# Antibody Fv design against a Methylococcaceae DUF6794 domain-containing protein

Target sequence: MAGAVEMLLSLLSVEEKFEIAVMPKDKLFDLHFGLGLAIRNAFRLNEPGSKLLASCGTSHPDDASWVIISALWRALPTWEP

Starting Fv, with heavy chain (HC) and light chain (LC) each numbered sequentially: VH: EVQLQQSGAELVKAGASVKLSCPASGLTFIIDIAHWVKQRPEQGLEWIGRILLVLGLIKFDPKFQGKATITADTSSNTAYLQLSSLTSEDTAVYYCARRYSPNLEYWGQGTTLTVSS VL: DIQMTQSSSSFSVSLGDRVTITCKATEDVLNNVAWYQQKPGSAPRLLISGASTLATGVPSRFSGSGSGKDYTLSITSLQTEDVATYYCQQTLISPYTFGGGTKLEIK

This is the structural model for those sequences.
Amino acid sequence: MAGAVEMLLSLLSVEEKFEIAVMPKDKLFDLHFGLGLAIRNAFRLNEPGSKLLASCGTSHPDDASWVIISALWRALPTWEP
Amino acid sequence: EVQLQQSGAELVKAGASVKLSCPASGLTFIIDIAHWVKQRPEQGLEWIGRILLVLGLIKFDPKFQGKATITADTSSNTAYLQLSSLTSEDTAVYYCARRYSPNLEYWGQGTTLTVSS
Amino acid sequence: DIQMTQSSSSFSVSLGDRVTITCKATEDVLNNVAWYQQKPGSAPRLLISGASTLATGVPSRFSGSGSGKDYTLSITSLQTEDVATYYCQQTLISPYTFGGGTKLEIK
Repeated sequence: MAGAVEMLLSLLSVEEKFEIAVMPKDKLFDLHFGLGLAIRNAFRLNEPGSKLLASCGTSHPDDASWVIISALWRALPTWEP
Repeated sequence: EVQLQQSGAELVKAGASVKLSCPASGLTFIIDIAHWVKQRPEQGLEWIGRILLVLGLIKFDPKFQGKATITADTSSNTAYLQLSSLTSEDTAVYYCARRYSPNLEYWGQGTTLTVSS
Repeated sequence: DIQMTQSSSSFSVSLGDRVTITCKATEDVLNNVAWYQQKPGSAPRLLISGASTLATGVPSRFSGSGSGKDYTLSITSLQTEDVATYYCQQTLISPYTFGGGTKLEIK
């Protein structure tokens, strides 16, 4: 799971990371069909025996992509104005 | 391989609006960032704005506030640029670029917009 | 806003030359610089990202360097297909401004 989050972080600029970090938490749930689907496909979470799926603590790819999105959001820098 | 097939050339009257499209076909990526770039005849490149397609996060140059609107439709993998209240200064080629990683970026062929009085 | 200045608008060059194109930012851009090649009638093509990282599929005769406010694009052993206009862009913070461009022309 941490490796997937590190890969996602490597694809984003500093400004893009900040934009995600300040998103309201309820907006993160809306990402299921967009970013969540892209994560499930790119990391092959629907394939049998996925170690990433197991490391997310679930057997369901939809739940795993949400765990990864949530972990990404929490891993982003928090800084005070 | 990714293909960006921007919408075709437009001839529109001053005062009207136009919506340019940038559909992508081929491979899909977790991160997909659509940038819009203006180039007036025999001039340099001017950054308009961008959208992170699956996140819906938009930034644009304040110079285009009230002129440009950037949107996307993730189900069709298409980014859009809408330009309003067209003037002759909007006559240009409009490029779409899709960035998938820091060193992987594809450009469309450009859409030529001609604004007539 | 950060401005990017390419001091030379054009160079006259010969095939086989080493060519260096410079770009100066008004602020430190922390190596967030991209370089593009554009041939007449065509879209720009990404050459370099992050000041020095070669984009996918770009020939190794292209290289980028610099830090702070000062960045360069170098072309070793200039080829016919390298005759184009070259733009820098800062990619640190929006608006992601371009330099004015540097056109290479054969002598």

None of these antibodies was made or assayed; all structures and binding effects are computed predictions.

## CDR-H2 and CDR-L3

The first variant, HC L57->F + LC S94->G, was predicted to weaken binding relative to the starting design. HC L57 had rested against target E19, and LC S94 had hydrogen-bonded to target E15 through both backbone and side chain. The variant could not be placed reliably on the target. The bulky ring or the missing hydroxyl may have been responsible, and the starting design remained the incumbent.

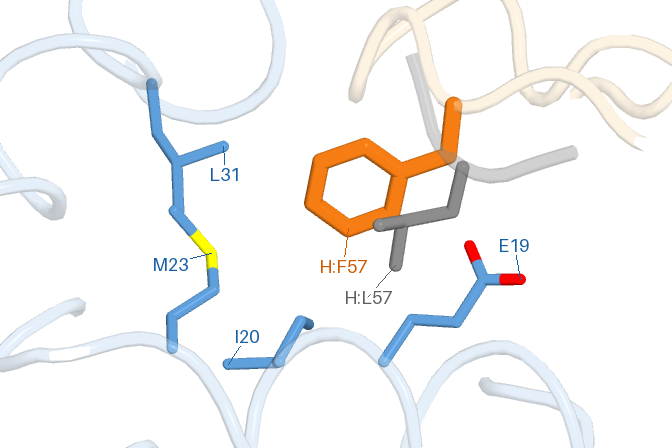
HC L57->F near target E19, I20, M23 and L31, with the old side chain in gray, the new one in orange and target residues in blue. Only one of the repeated predictions is pictured each time, with dashes for its possible hydrogen bonds; only those that persist from model to model count as bonds in the text.

HC L53->F gave a predicted gain and became the incumbent. Neither leucine nor phenylalanine made a lasting contact with the target, so the contacts did not explain the result. An indirect effect on the shape of CDR-H2 was one possibility.

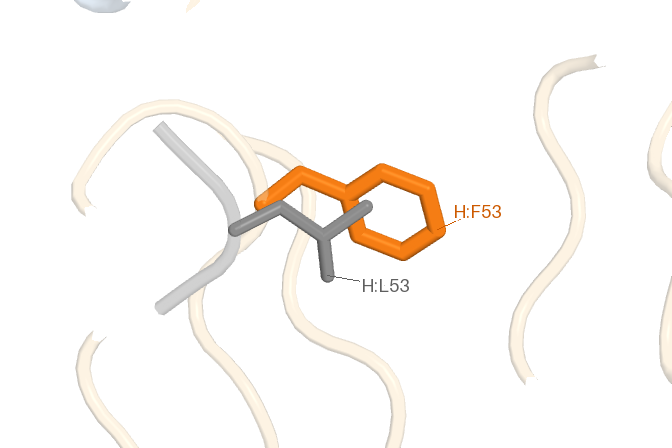
HC L53->F, with no target residue near enough to be drawn.

A large predicted loss followed from HC L57->K. Although lysine might seem a natural partner for target E19, the model found no dependable binding mode. The leucine had packed against that glutamate, suggesting that the position was better served by nonpolar contact than by a long, flexible, charged side chain.

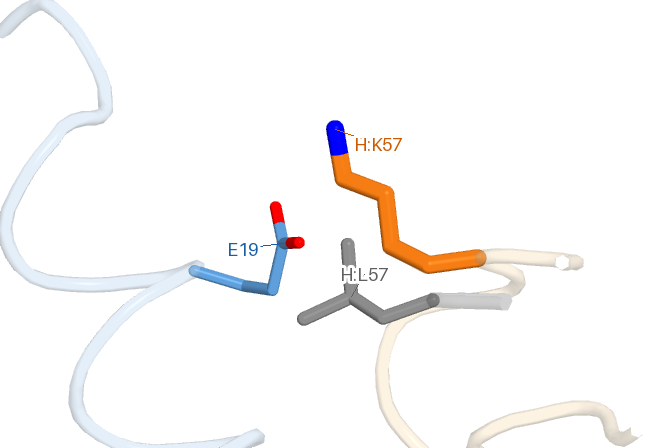
HC L57->K beside target E19.

HC R50->W + LC S94->D was predicted to diminish binding sharply. HC R50 had formed a salt bridge with target E19, which tryptophan cannot do, and aspartate put a negative charge where LC S94 had hydrogen-bonded to target E15. Either could have hurt on this acidic surface, but the variant's placement was too uncertain to show new contacts.

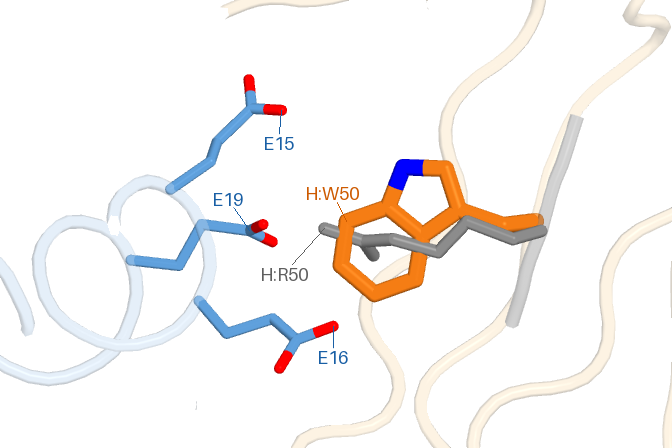
HC R50->W near target E15, E16 and E19, with the variant overlaid on the earlier design's pose.

## The CDR3 loops and the flanks of CDR-H2

With HC P102->I + LC L92->I, predicted binding fell steeply. HC P102 had only grazed target S10 and L11, while LC L92 had lain against target V14. No reliable complex emerged. Losing proline may have loosened CDR-H3, or the beta-branched isoleucine may have fitted CDR-L3 poorly; the two effects were not separated.

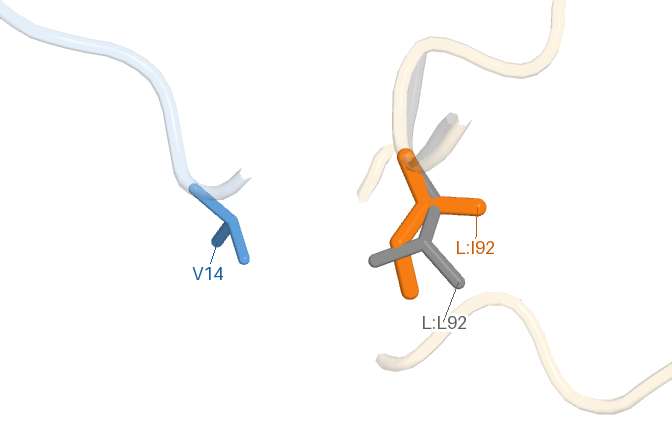
LC L92->I next to target V14, with the variant superimposed on the earlier design's pose.

HC L52->F + HC L57->V was predicted to strengthen binding, and both mutations were carried forward. HC L52 had contacted target E16, and the larger phenylalanine reached target L12 as well. Valine preserved the packing of HC position 57 on target E19. Elsewhere, HC L55 lost its contact with target L35, and HC K59 stopped packing against target E19. The added hydrophobic contact was a plausible benefit, though this variant alone could not apportion the credit.

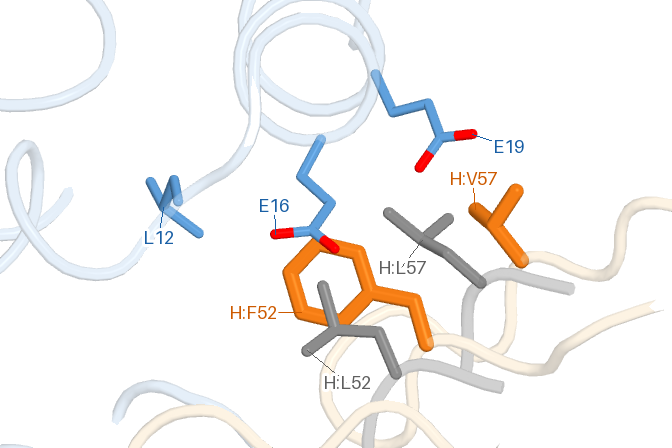
HC L52->F + HC L57->V with target L12, E16 and E19.

HC R99->T brought a large predicted loss. The arginine had tied CDR-H3 to the target through a hydrogen bond to the backbone of L11 and a salt bridge with E16. Threonine has neither the reach nor the charge to do both, which probably explained why no well-defined complex was found.

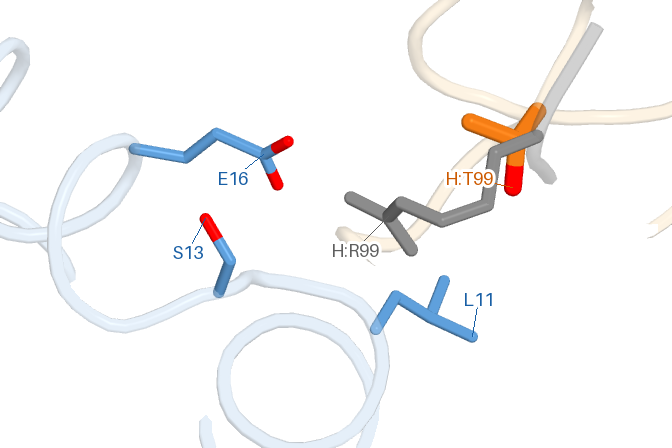
HC R99->T near target L11, S13 and E16, with the variant overlaid on the earlier design's pose.

Binding was also predicted to weaken greatly with HC L55->I + HC K59->F. In the incumbent, HC L55 sat against target I20 and L31, and HC K59 formed a salt bridge with target E15. Phenylalanine removed that charge, while isoleucine changed the shape of the hydrophobic contact. The variant's position on the target was unresolved, and neither mutation could be singled out.

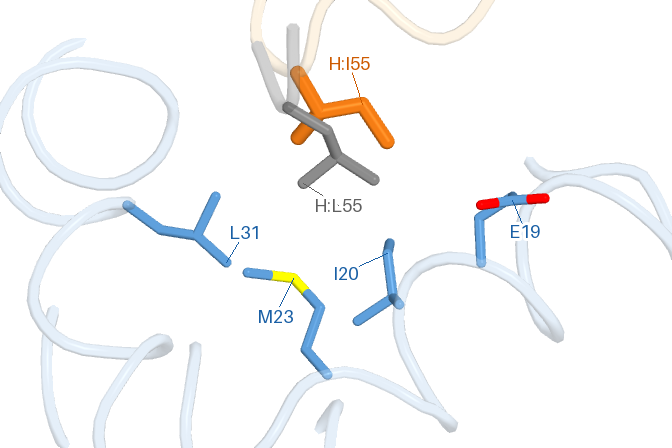
HC L55->I among target E19, I20, M23 and L31.

## CDR-H1 and its neighboring loops

HC I33->V was predicted to boost binding and took over as the incumbent. Isoleucine had pressed against target E16, whereas the shorter valine only brushed it. New contacts appeared between HC I30 and target L11, HC F52 and target I20, and HC L55 and target M23, while HC V54 lost touch with target G34. Trimming one methyl group may have let the surrounding loops settle more closely.

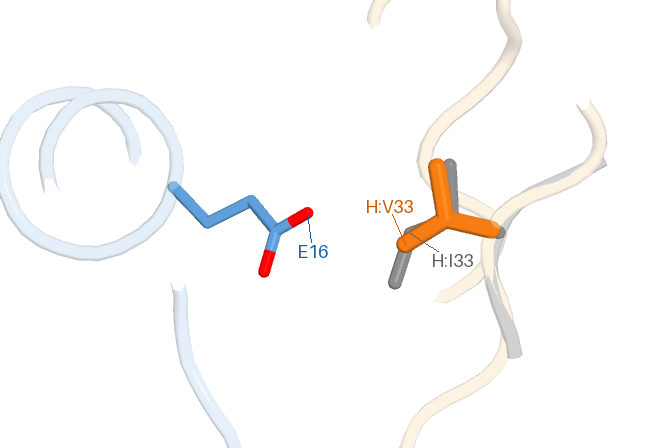
HC I33->V beside target E16.

HC E105->M left predicted binding essentially unchanged and was not kept. Neither side chain at this CDR-H3 position engaged the target consistently, so exchanging an acid for a hydrophobic residue apparently mattered little.

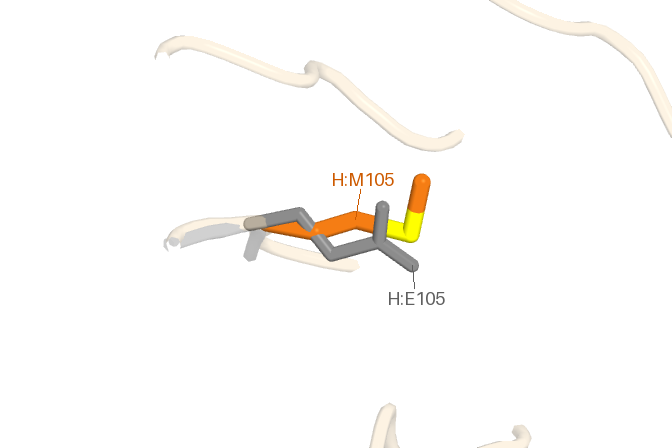
HC E105->M, with no target residue within drawing range.

For HC L55->Y + HC S101->F, the result was a large predicted loss. HC L55 had by then nestled against target E19, I20 and M23, and HC S101 lightly touched target L11. Both mutations introduced aromatic bulk and either might have crowded the interface, although the model gave no trustworthy arrangement in which to check this.

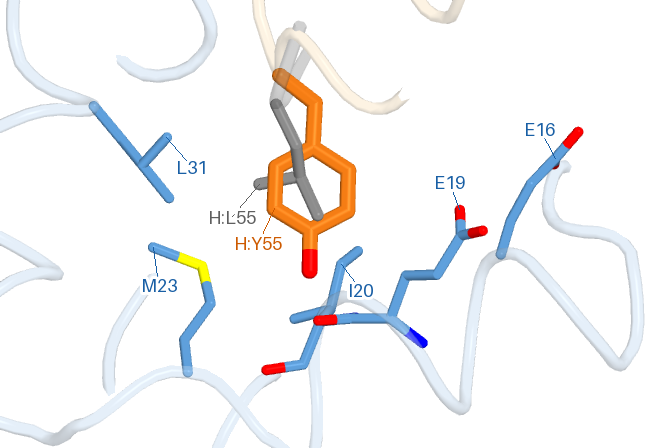
HC L55->Y near target E16, E19, I20, M23 and L31, with the variant superimposed on the earlier design's pose.

## HC position 30 and the target's nonpolar patch

HC I30->L + HC V54->G produced a predicted gain, making it the new incumbent. Leucine kept the isoleucine's contacts with target L8, L11, A42 and F43, and exchanged A38 for the larger M7 and I39. At HC position 54, side-chain packing against target L35 gave way to a hydrogen bond between the two backbones, perhaps because glycine allowed a closer approach. Contacts of HC F52 with target I20 and HC P102 with target S10 disappeared. Either mutation, or both, could have supplied the gain.

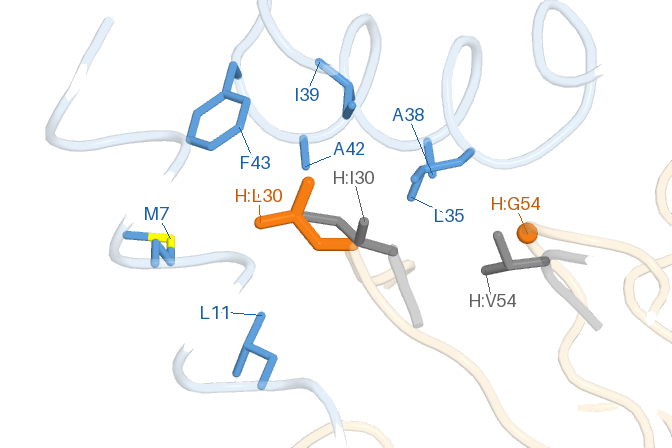
HC I30->L + HC V54->G with target M7, L11, L35, A38, I39, A42 and F43.

HC L30->E + HC S101->N was predicted to weaken binding severely. The glutamate gave up the leucine's extensive hydrophobic packing and merely skimmed target A38, N41 and A42. Asparagine, like the serine before it, made only slight contact with target L11. The cost of burying a charge in a nonpolar patch made HC E30 the likelier cause, though it was not tried alone.

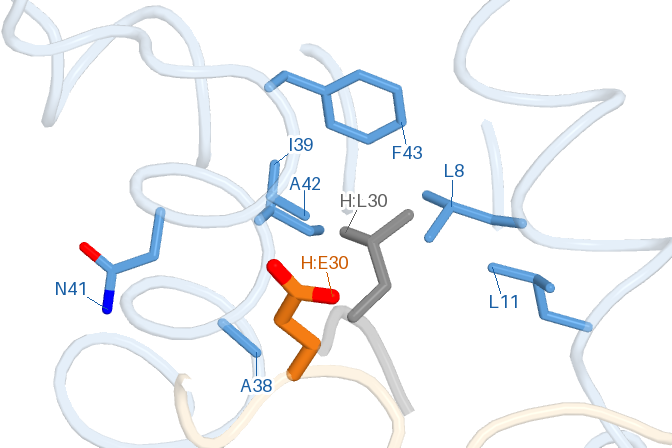
HC L30->E near target L8, L11, A38, I39, N41, A42 and F43.

On its own, HC L30->W caused a large predicted loss. Tryptophan still contacted target M7, L11, A42 and F43 but no longer reached L8 or I39, and nearby HC T28 picked up contacts with target N41 and A42. The broad, rigid ring probably could not seat as deeply as leucine, so hydrophobicity alone did not seem to be enough.

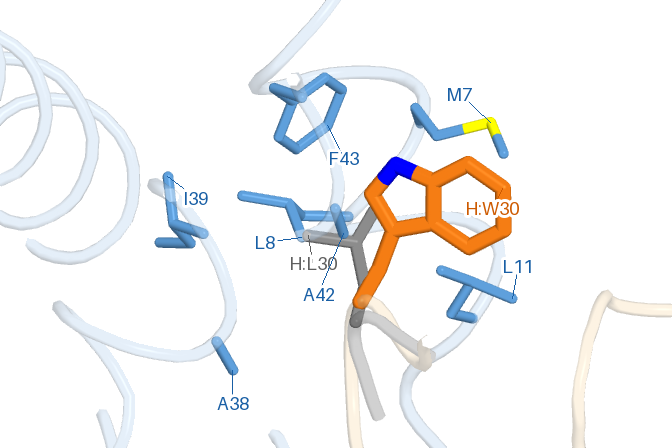
HC L30->W against target M7, L8, L11, A38, I39, A42 and F43.

## Around target V14, E15 and E16

HC R99->P + HC Y100->F was predicted to diminish binding substantially. Proline made no lasting target contact, forfeiting the arginine's bonds to target E16 and the L11 backbone. HC position 100 stayed in marginal contact with target L11, and HC R50 replaced HC K59 as the salt-bridge partner of target E15. Given the earlier threonine result, removing the arginine was probably the main cause.

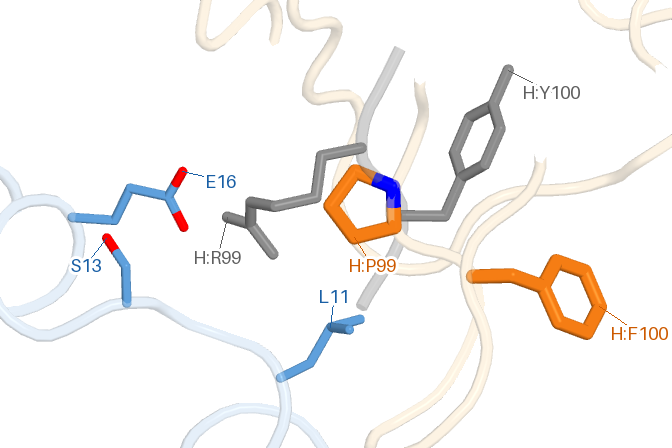
HC R99->P + HC Y100->F near target L11, S13 and E16.

The reversion HC F52->L led to a large predicted loss. Leucine retained the contact with target E16 but fell short of L12, and a new contact between HC P102 and target S10 did not compensate. This single mutation showed that phenylalanine mattered in the incumbent, most likely because its ring spanned both target residues.

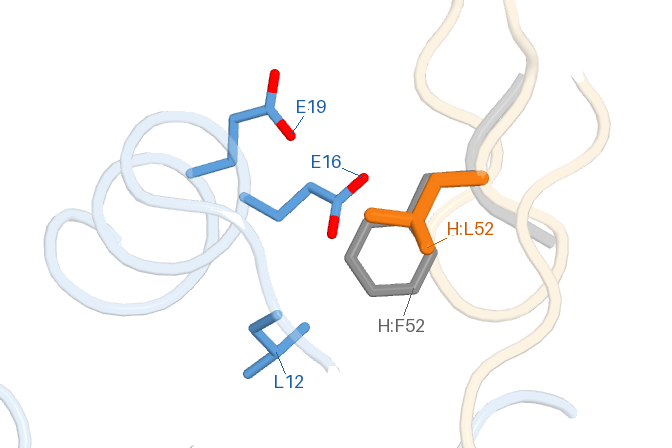
HC F52->L with target L12, E16 and E19.

Predicted binding dropped sharply with HC R50->K + HC G54->L. The lysine paired with target E15, whereas the arginine had paired with E19, and HC K59 lost its own bridge to E15. HC L54 lay against target G34 and L35 without the glycine's backbone hydrogen bond. HC L30 also lost target M7, and HC F52 lost target L12. Keeping a positive charge and adding hydrophobic surface did not preserve the interface, though each mutation's share was unclear.

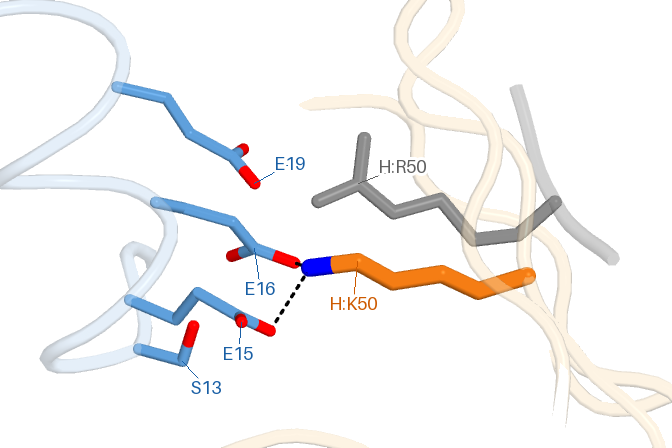
HC R50->K near target S13, E15, E16 and E19.

HC V33->E + LC L92->F was predicted to weaken binding. Where valine had lightly touched target E16, the new glutamate packed against it, bringing like charges together. HC R99 also lost its hydrogen bond to the target L11 backbone. LC F92 contacted target V14 as the leucine had, so repulsion was the more evident explanation, although a cost from the ring could not be excluded.

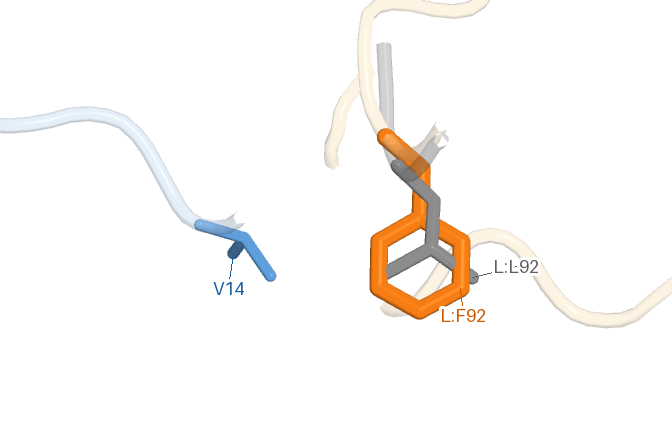
LC L92->F beside target V14.

## The interface as a whole

The best design carried HC I30->L + HC I33->V + HC L52->F + HC L53->F + HC V54->G + HC L57->V, with the LC unchanged. It showed a large predicted gain over the start, and its interface was modelled with confidence.

Final sequence: VH: EVQLQQSGAELVKAGASVKLSCPASGLTFLIDVAHWVKQRPEQGLEWIGRIFFGLGVIKFDPKFQGKATITADTSSNTAYLQLSSLTSEDTAVYYCARRYSPNLEYWGQGTTLTVSS VL: DIQMTQSSSSFSVSLGDRVTITCKATEDVLNNVAWYQQKPGSAPRLLISGASTLATGVPSRFSGSGSGKDYTLSITSLQTEDVATYYCQQTLISPYTFGGGTKLEIK

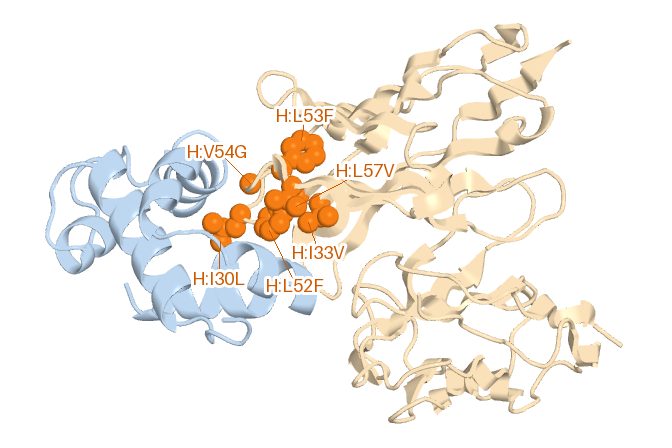
The whole final complex, with the target in pale blue, the binder in pale orange and side chains that differ from the start as orange spheres.

On the target's nonpolar surface, the predictions favored closely fitted hydrophobic side chains. Leucine at HC position 30 filled the patch formed by target M7, L8, L11, I39, A42 and F43, supported by HC I31 on target L11 and L12 and HC P102 on target L11. HC position 52 preferred phenylalanine, which reached target L12 and E16. Aliphatic residues served at HC L55 and V57, around target E19 and I20, and at LC L92 on target V14. HC G54 offered a backbone hydrogen bond to target L35, and HC F53 helped without steady contact.

For the target's acidic residues, the predictions favored keeping the original polar partners: HC R99 for E16 and the L11 backbone, HC R50 for E19, and HC K59, LC S94 and LC Y96 for E15. A small valine suited HC position 33, next to target E16.

The predictions argued most directly against replacing HC R99, shrinking HC F52, or placing tryptophan at HC position 30 or lysine at HC position 57. Paired mutations also suggested avoiding acidic side chains in the nonpolar patch or beside target E15 and E16.